Mutating a minibinder against a Marinobacter surface antigen

The starting design is a 71-residue minibinder with two helices joined by a loop. Helix 1 lies across the strands of its target, an opacity protein-like surface antigen from an unclassified Marinobacter, while helix 2 follows the target's N-terminal helical region. Every structure and binding outcome here comes from prediction, with nothing measured.

Target sequence: MNHTKKSLISAFVIGSATILGAGTAQAQNGYAGANLNFLEYNENGINDDASLTAGTFRLGAQVNEYLSGELRAGLGFSDDTVNITGTDVDIELDSLFGAYLRGGFPITKQIYPYAVFGVTRGQVTYSAQGFSESKSETDTSFGVGVDFTLIDQVTLNVEYMSWFDKDGTEIDGFSVGASTAF

Starting design: DEELANQLFQLFLLIFILDVMIDLLEELKDEDPDDAEKYSYQISRTKKLRSIVKDQRDEAREKLEEAEANQ

This is the structural model for those sequences.
């Protein structure tokens, strides 16, 4: 799993250089947006999951019709409790941020399927019985989604993203969001 | 020229995004030394992409300076 994800990131970066070299006469826009994320936290060896919600902000640069870069930053809105061997543990996503490349193509002027690859650093806090511990991790991330461009410069998107899959921990989920071009 | 200025801004922003990606890959490499060679390769490829984008940024800057000098 991690070998496949990391191989896809390398191939995507190489492919982005090819796509970038194909031309710069295409549409070029900065954009900013926000997504609401519905995430699942899974830990290897644990039968229970945490369902987390988070908000993310995106700042992007579309350099041609196929390629964009994005910065993302996010904050958790909720926590959840999982039971580990009779002990309830609260799981909270504190924050995440990362840098990503997005590759897609316009099926129509309104519909733009895409893939996204990048690297995310996140922080999670675990709490049980009056004790807590925070842990930061960095991992490669990937996702797929579709942009739906409305009238003018407003775009909605839906996305499935694997943010982390490292050391038996998985954080992935769906998001919906909106962005505006500038 | 508004189109050239916008193109230049987007290329600068993409360069910054790639800088952040390289920094995060370096951090990932430090966190996972067993895969360090793989992350070194990804860093190298990302740096190559950044170089190509910088070349395009420099070309766009030169075109903008020429356009403004002719006004």
């Amino acid at each position: 799993m991690n070998h496949t994800k990391k191989s896809l990131i390398s191939a995507f970066v190489i492919g982005s250089a090819t796509i970038l070299g194909a031309g710069t006469a295409q549409a070029q826009n900065g954009y900013a947006g926000a997504n609401l994320n519905f995430l699942e936290y899974n830990e290897n060896g644990i039968n229970d999951d945490a369902s987390l919600t988070a908000g993310t902000f995106r700042l992007g640069a579309q350099v041609n019709e196929y390629l964009s870069g994005e910065l993302r930053a996010g904050l958790g809105f909720s926590d959840d409790t999982v039971n580990i061997t009779g002990t309830d543990v609260d799981i909270e996503l504190d924050s995440l941020f990362g840098a990503y490349l997005r590759g897609g193509f316009p099926i129509t002027k309104q519909i733009y399927p895409y893939a996204v690859f990048g690297v995310t650093r996140g922080q999670v806090t675990y709490s049980a019985q009056g004790f807590s511990e925070s842990k930061s991790e960095t991992d490669t991330s990937f996702g797929v989604g579709v942009d739906f461009t409305l009238i003018d410069q407003v775009t909605l998107n839906v996305e499935y993203m694997s943010w982390f899959d490292k050391d038996g921990t998985e954080i992935d989920g769906f998001s919906v969001g909106a962005s505006t071009a500038f | 020229d508004e189109e050239l200025a916008n193109q230049l801004f987007q290329l600068f922003l993409l360069i910054f995004i790639l800088d952040v990606m390289i920094d995060l890959l370096e951090e990932l490499k430090d966190e996972d030394p067993d895969d360090a060679e793989k992350y070194s390769y990804q860093i190298s490829r990302t740096k190559k992409l950044r170089s190509i984008v910088k070349d395009q940024r420099d070309e766009a800057r030169e075109k903008l300076e020429e356009a403004e000098a002719n006004q």

Helix 1 presents a long hydrophobic face, with polar contacts near target Q28 at one end and target R121 and K166 at the other. The loop and the start of helix 2 surround target K6. Mutations always refer to the binder, and each step is compared with the working design, the best so far.

1. What does N6F do? Predicted binding is much weaker, so the starting design stays. The asparagine, early in helix 1, hydrogen-bonds to the backbone of target Q28. Phenylalanine cannot, and rests against target F182 instead. Binder F9 loses that same partner and binder Q10 and E31 lose backbone hydrogen bonds, suggesting that the ring unsettles the helix.

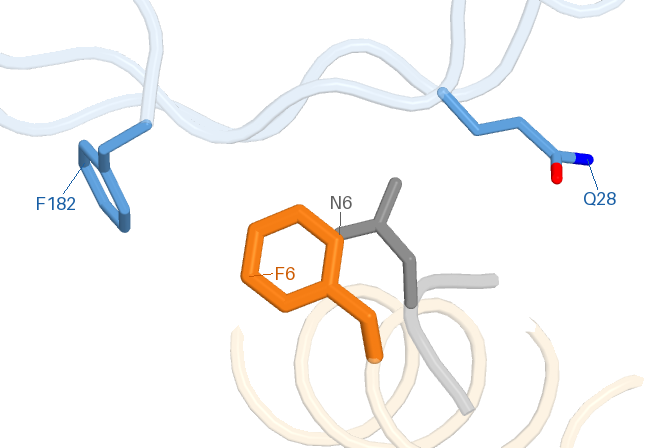
N6F near target Q28 and F182, with the old side chain gray, the new one orange and target residues blue. Only one of the repeated predictions is pictured each time, with dashes for its possible hydrogen bonds; some don't hold up in repeat predictions, and the text doesn't count them.

2. How does L24M, in helix 1, fare? It makes predicted binding much weaker and is dropped. Leucine lies against target G98 and V119, and the longer methionine also reaches F97, T120 and R121. However, binder E27 stops nestling against target R121, and binder N6 and F9 lose contacts. The extra reach may disturb how the helix sits.

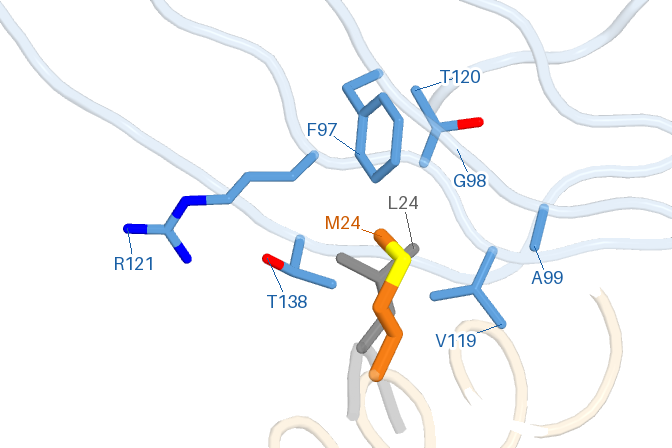
L24M with target F97, G98, V119, T120 and R121.

3. What comes of N6S/Q42H? The pair is set aside, with weaker predicted binding. The short serine loses the bond to target Q28. In helix 2, histidine trades glutamine's hydrogen bonds to the target's K6 backbone and S10 for packing against I9 and S10. Either loss could be responsible.

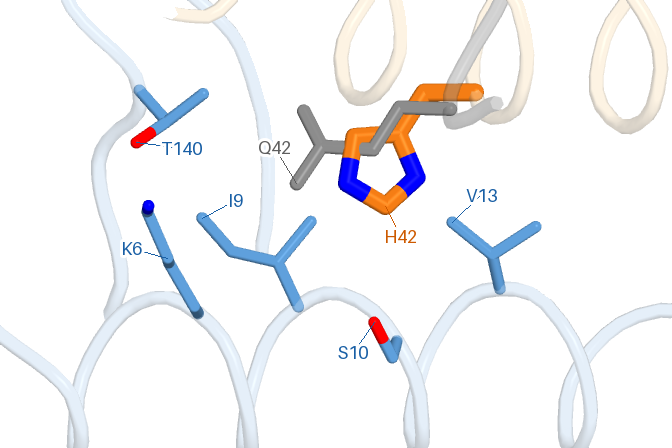
Q42H with target K6, I9 and S10.

4. What about Y41R/L49V, both in helix 2? Predicted binding is weaker, and neither is kept. Tyrosine only grazes target S10 and I14, and arginine finds no lasting partner. Leucine meets target S16, A17 and L101, whereas valine meets only V13. Valine may be too short, though its effect is not isolated.

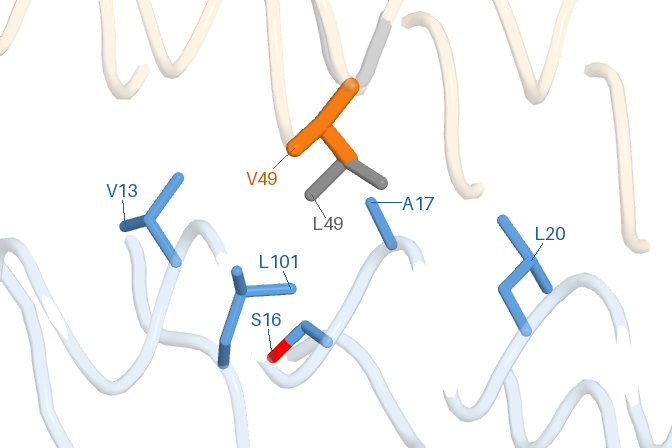
L49V with target V13, S16, A17 and L101.

5. And L49M alone? The result is weaker predicted binding, so leucine stays. Methionine keeps target S16, A17 and L101 and adds L20, while distant binder Q7 leaves target Q28. The local contacts do not explain the decline, although leucine's particular shape may suit this spot.

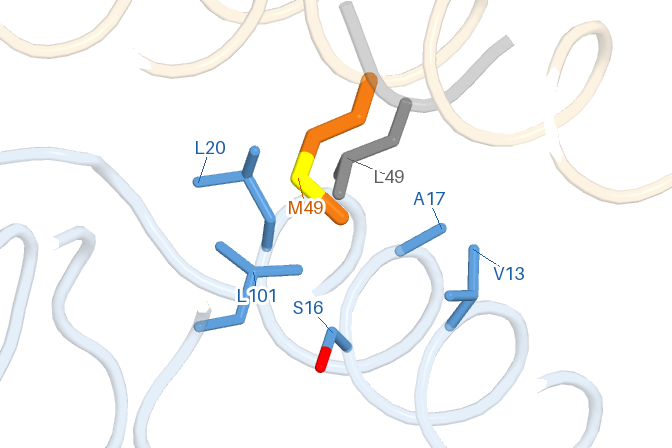
L49M with target S16, A17, L20 and L101.

6. What follows from F9A/Q56M? Predicted binding is about the same, and the pair is not adopted. Alanine gives up the ring's contact with target F182 in helix 1, while methionine in helix 2 leans on target L20 as glutamine does. The F182 contact seems dispensable, unless the mutations offset each other.

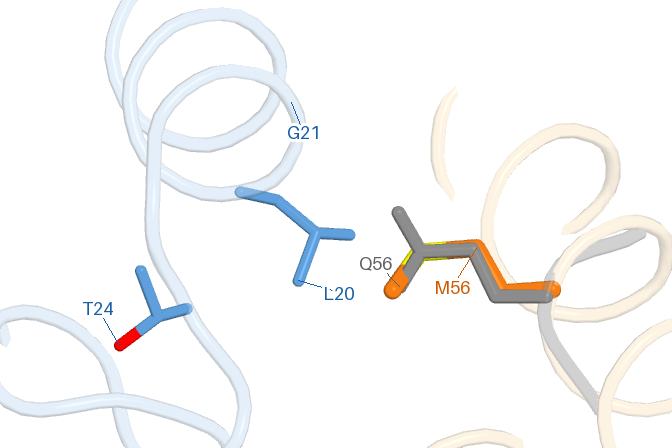
Q56M with target L20, G21 and T24.

7. How does K38R compare? It leaves predicted binding essentially unchanged and is not kept. The lysine, early in helix 2, lies against target K6, bringing like charges together. Arginine also touches K6 and adds a hydrogen bond to target H3, but it is still positive, which may limit any benefit.

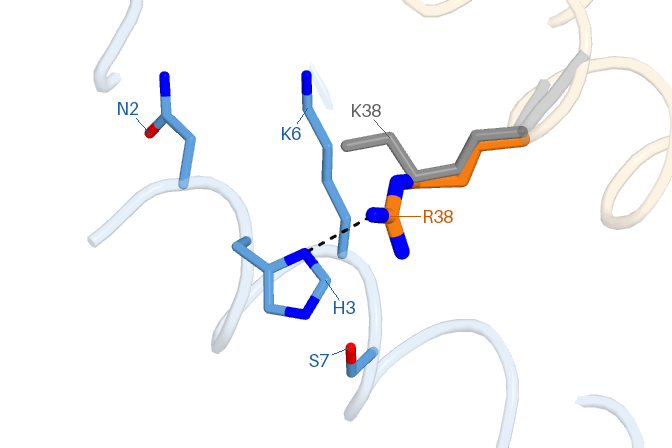
K38R with target H3 and K6.

8. What happens with D32K, in the loop? Predicted binding becomes weaker, so aspartate remains. Its salt bridge to target K6 gives way to one between the new lysine and target D167. The lysine also lies against target K166, so a positive charge may be poorly placed in this lysine-rich neighborhood.

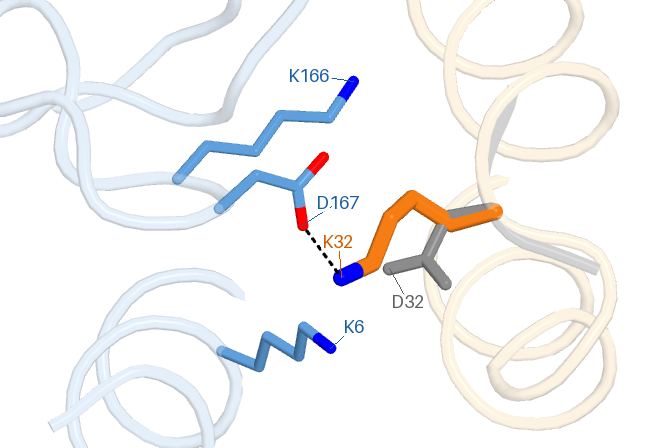
D32K with target K6, K166 and D167.

9. What does K38Y do? Predicted binding is stronger, and this becomes the working design. Tyrosine keeps the contact with target K6, removes the like-charge pairing and hydrogen-bonds to that residue's backbone, while binder Q42 gives up its own bond there. Since arginine brought no gain, a neutral ring able to hydrogen-bond probably suits this lysine better than a positive side chain.

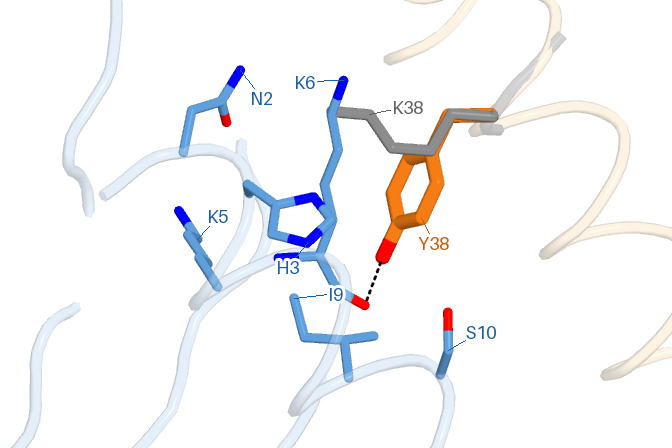
K38Y with target K5, K6, I9 and S10.

10. Where does R45E/V53F, in helix 2, lead? Predicted binding holds level, and the working design keeps K38Y alone. Arginine skims target V13 and I14, and glutamate skims only V13. Phenylalanine extends valine's contact with target L20 to V63. Helix 1 gains some packing, but binder N6 and Q7 let go of target Q28, so gains and losses may cancel.

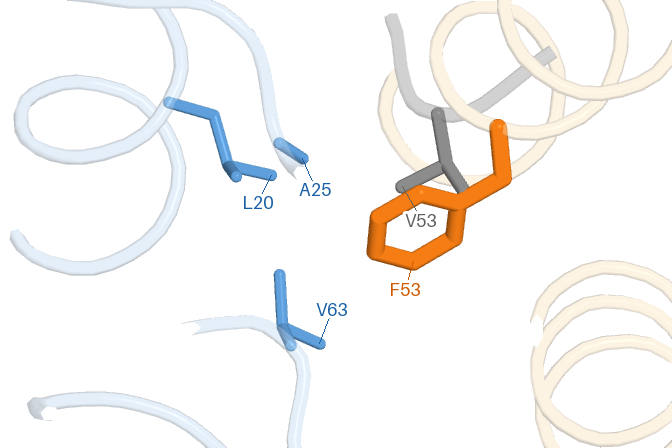
V53F with target L20, A25 and V63.

11. How does L11Y/V53N turn out? With weaker predicted binding, it is discarded. In helix 1, leucine touches target V63, whereas tyrosine meets Q28, which binder Q7 no longer holds. Asparagine only brushes target L20 and V63, where valine sat against L20. Both mutations put polar groups at hydrophobic contacts, a plausible cost that cannot be assigned to either.

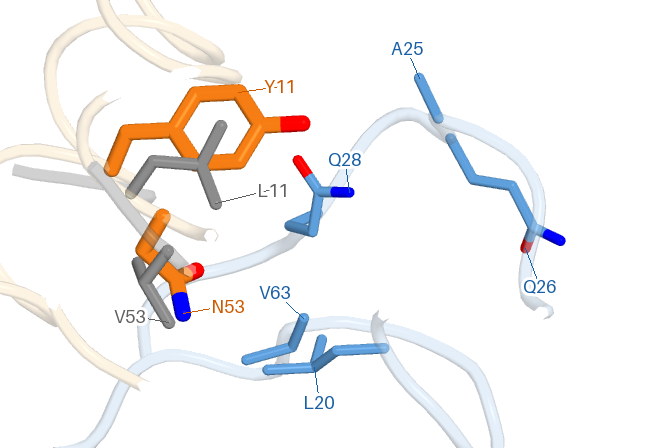
L11Y/V53N with target L20, Q28 and V63.

12. What is the effect of D35Q/Q42T? There is no real change in predicted binding, and the pair is left out. The loop's salt bridge to target K6 becomes a hydrogen bond, and threonine preserves glutamine's bond to target S10. Both polar links survive in some form, which may explain the tolerance.

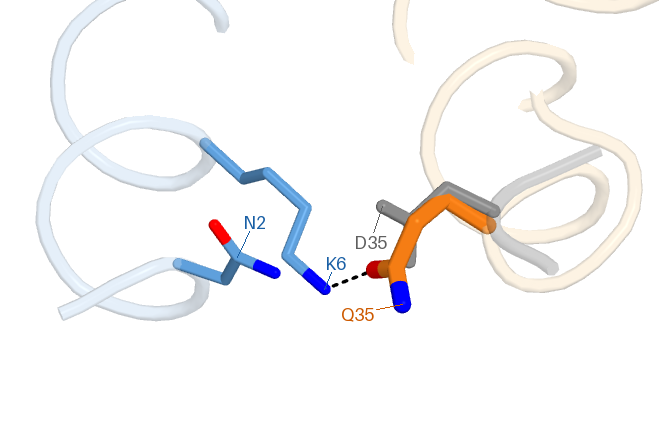
D35Q with target N2 and K6.

13. What about Q56M by itself? Predicted binding stays much as it was, so glutamine is retained. Both side chains rest on target L20, and making this contact more hydrophobic brings no evident advantage, in keeping with step 6.

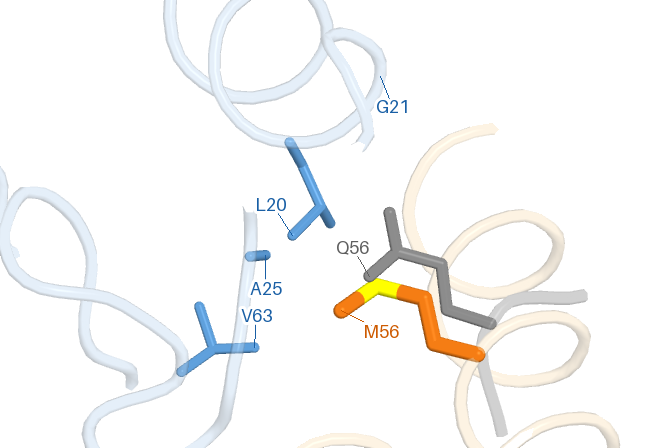
Q56M with target L20, A25 and V63.

14. How does L24M fare alongside Y38? Predicted binding is weaker, and leucine stays. Methionine again reaches beyond target G98 and V119 to F97, T120 and R121, and binder E27 again loses its packing with target R121. The repetition suggests that methionine crowds this polar neighborhood.

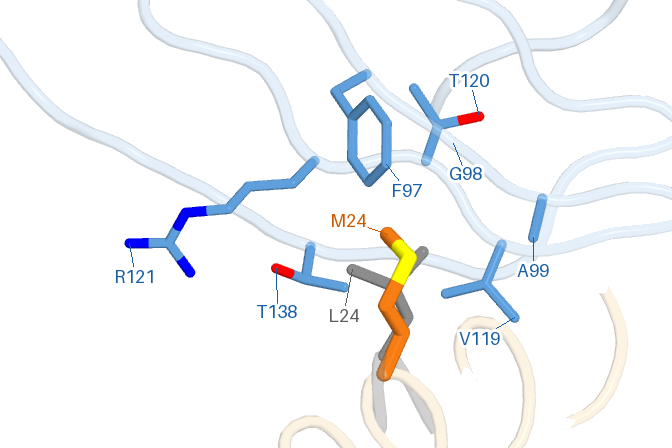
L24M with target F97, G98, V119, T120 and R121.

15. What does F9L/V20I bring to helix 1? It gives comparable predicted binding and is not carried forward. The phenylalanine now hardly reaches target F182, and leucine makes no stable contact. Isoleucine meets target L71, F97 and A99 just as valine does, so the patch appears to accept either branched side chain.

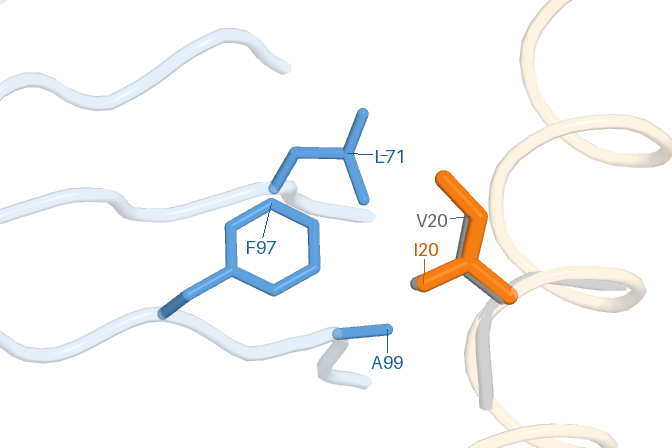
V20I with target L71, F97 and A99.

16. What comes of F9A/I52E? The pair gives stronger predicted binding and joins Y38 in the working design. Alanine drops a faint contact with target F182, and glutamate in helix 2, like isoleucine, only grazes target A17 and L20. Elsewhere, binder Q42 and L49 gain target I9 and L101, and binder Q56 bonds to the target's L20 backbone. The mutated residues' own contacts do not explain the gain, and neither mutation is tested alone.

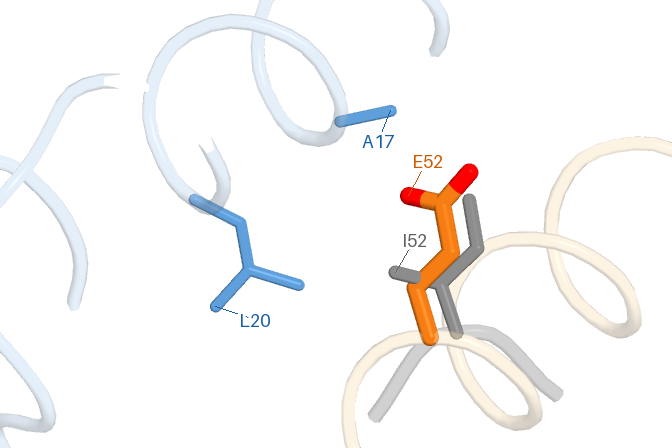
I52E with target A17 and L20.

17. How does N6Q/E52W compare? Predicted binding is far weaker, and both are dropped. The longer glutamine bonds to the backbone of target F182 instead of Q28. Tryptophan replaces a marginal contact with packing against target L20, A25 and V63, while binder L11 loses target V63 and binder L18 loses target L101. The redirected bond, the bulky ring or both may shift helix 1.

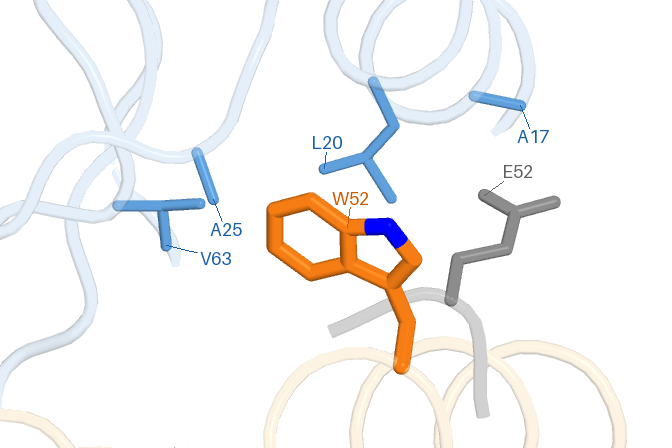
E52W with target L20, A25 and V63.

18. What does R45I do? It makes little difference to predicted binding, so arginine stays. Isoleucine settles against target V13, which arginine only skims, but binder E31 loses its salt bridge to target R121 and binder Q42 leaves target I9. The local gain may be offset by those losses.

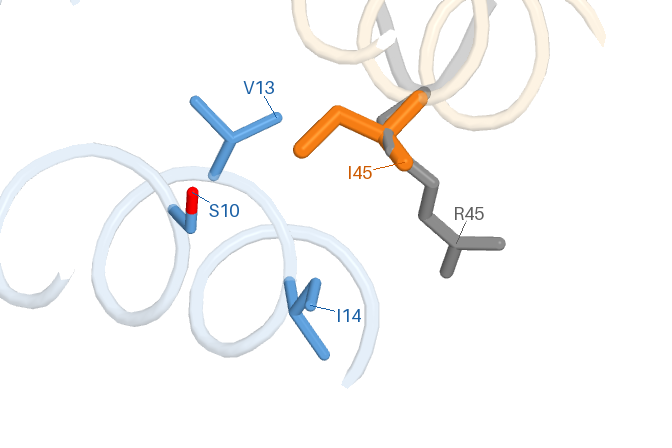
R45I with target S10, V13 and I14.

The best design overall comes from step 16 and carries F9A/K38Y/I52E. Its interface is confidently modelled, and its predicted binding is much stronger than that of the starting design.

Final design: DEELANQLAQLFLLIFILDVMIDLLEELKDEDPDDAEYYSYQISRTKKLRSEVKDQRDEAREKLEEAEANQ

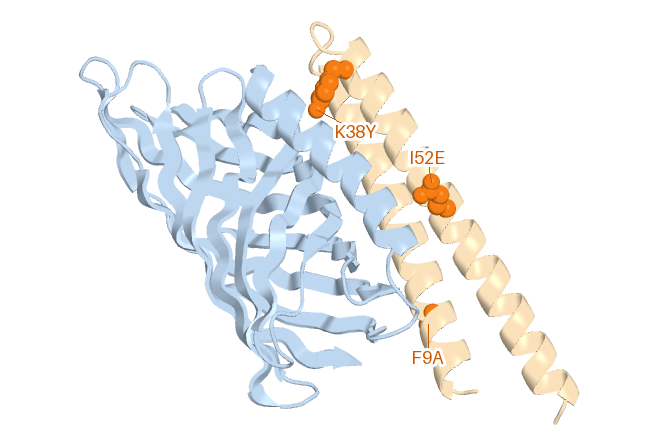
The final complex, with the target pale blue, the binder pale orange and the side chains that differ from the start as orange spheres.

The predictions favor a hydrophobic helix across the target's strands. Binder L11, L13, L14, F16, I17, L18, V20, M21, L24, L25 and L28 form that face, though most are never varied. Position 24 prefers leucine to methionine, while position 20 appears to accept valine or isoleucine. Polar residues hold the ends: binder N6 and Q10 bond to the target's Q28 and G30 backbone, and binder E27 and E31 pair with target R121, with E31 also reaching K166. Every replacement of N6 accompanies weaker predicted binding, although only phenylalanine is tested alone.

Around target K6, the predictions favor tyrosine at binder position 38, aspartate over lysine at 32, and polar partners at 35 and 42, the latter bonding to target S10. Farther along helix 2, they favor leucine at 49 and appear to suit a hydrophobic residue at 53, while 45 and 56 are permissive. Alanine at 9 and glutamate at 52 are favored as a pair. They argue against positive charge beside the target's lysines and against enlarging side chains merely to touch more of the target, since added reach often comes with lost contacts elsewhere.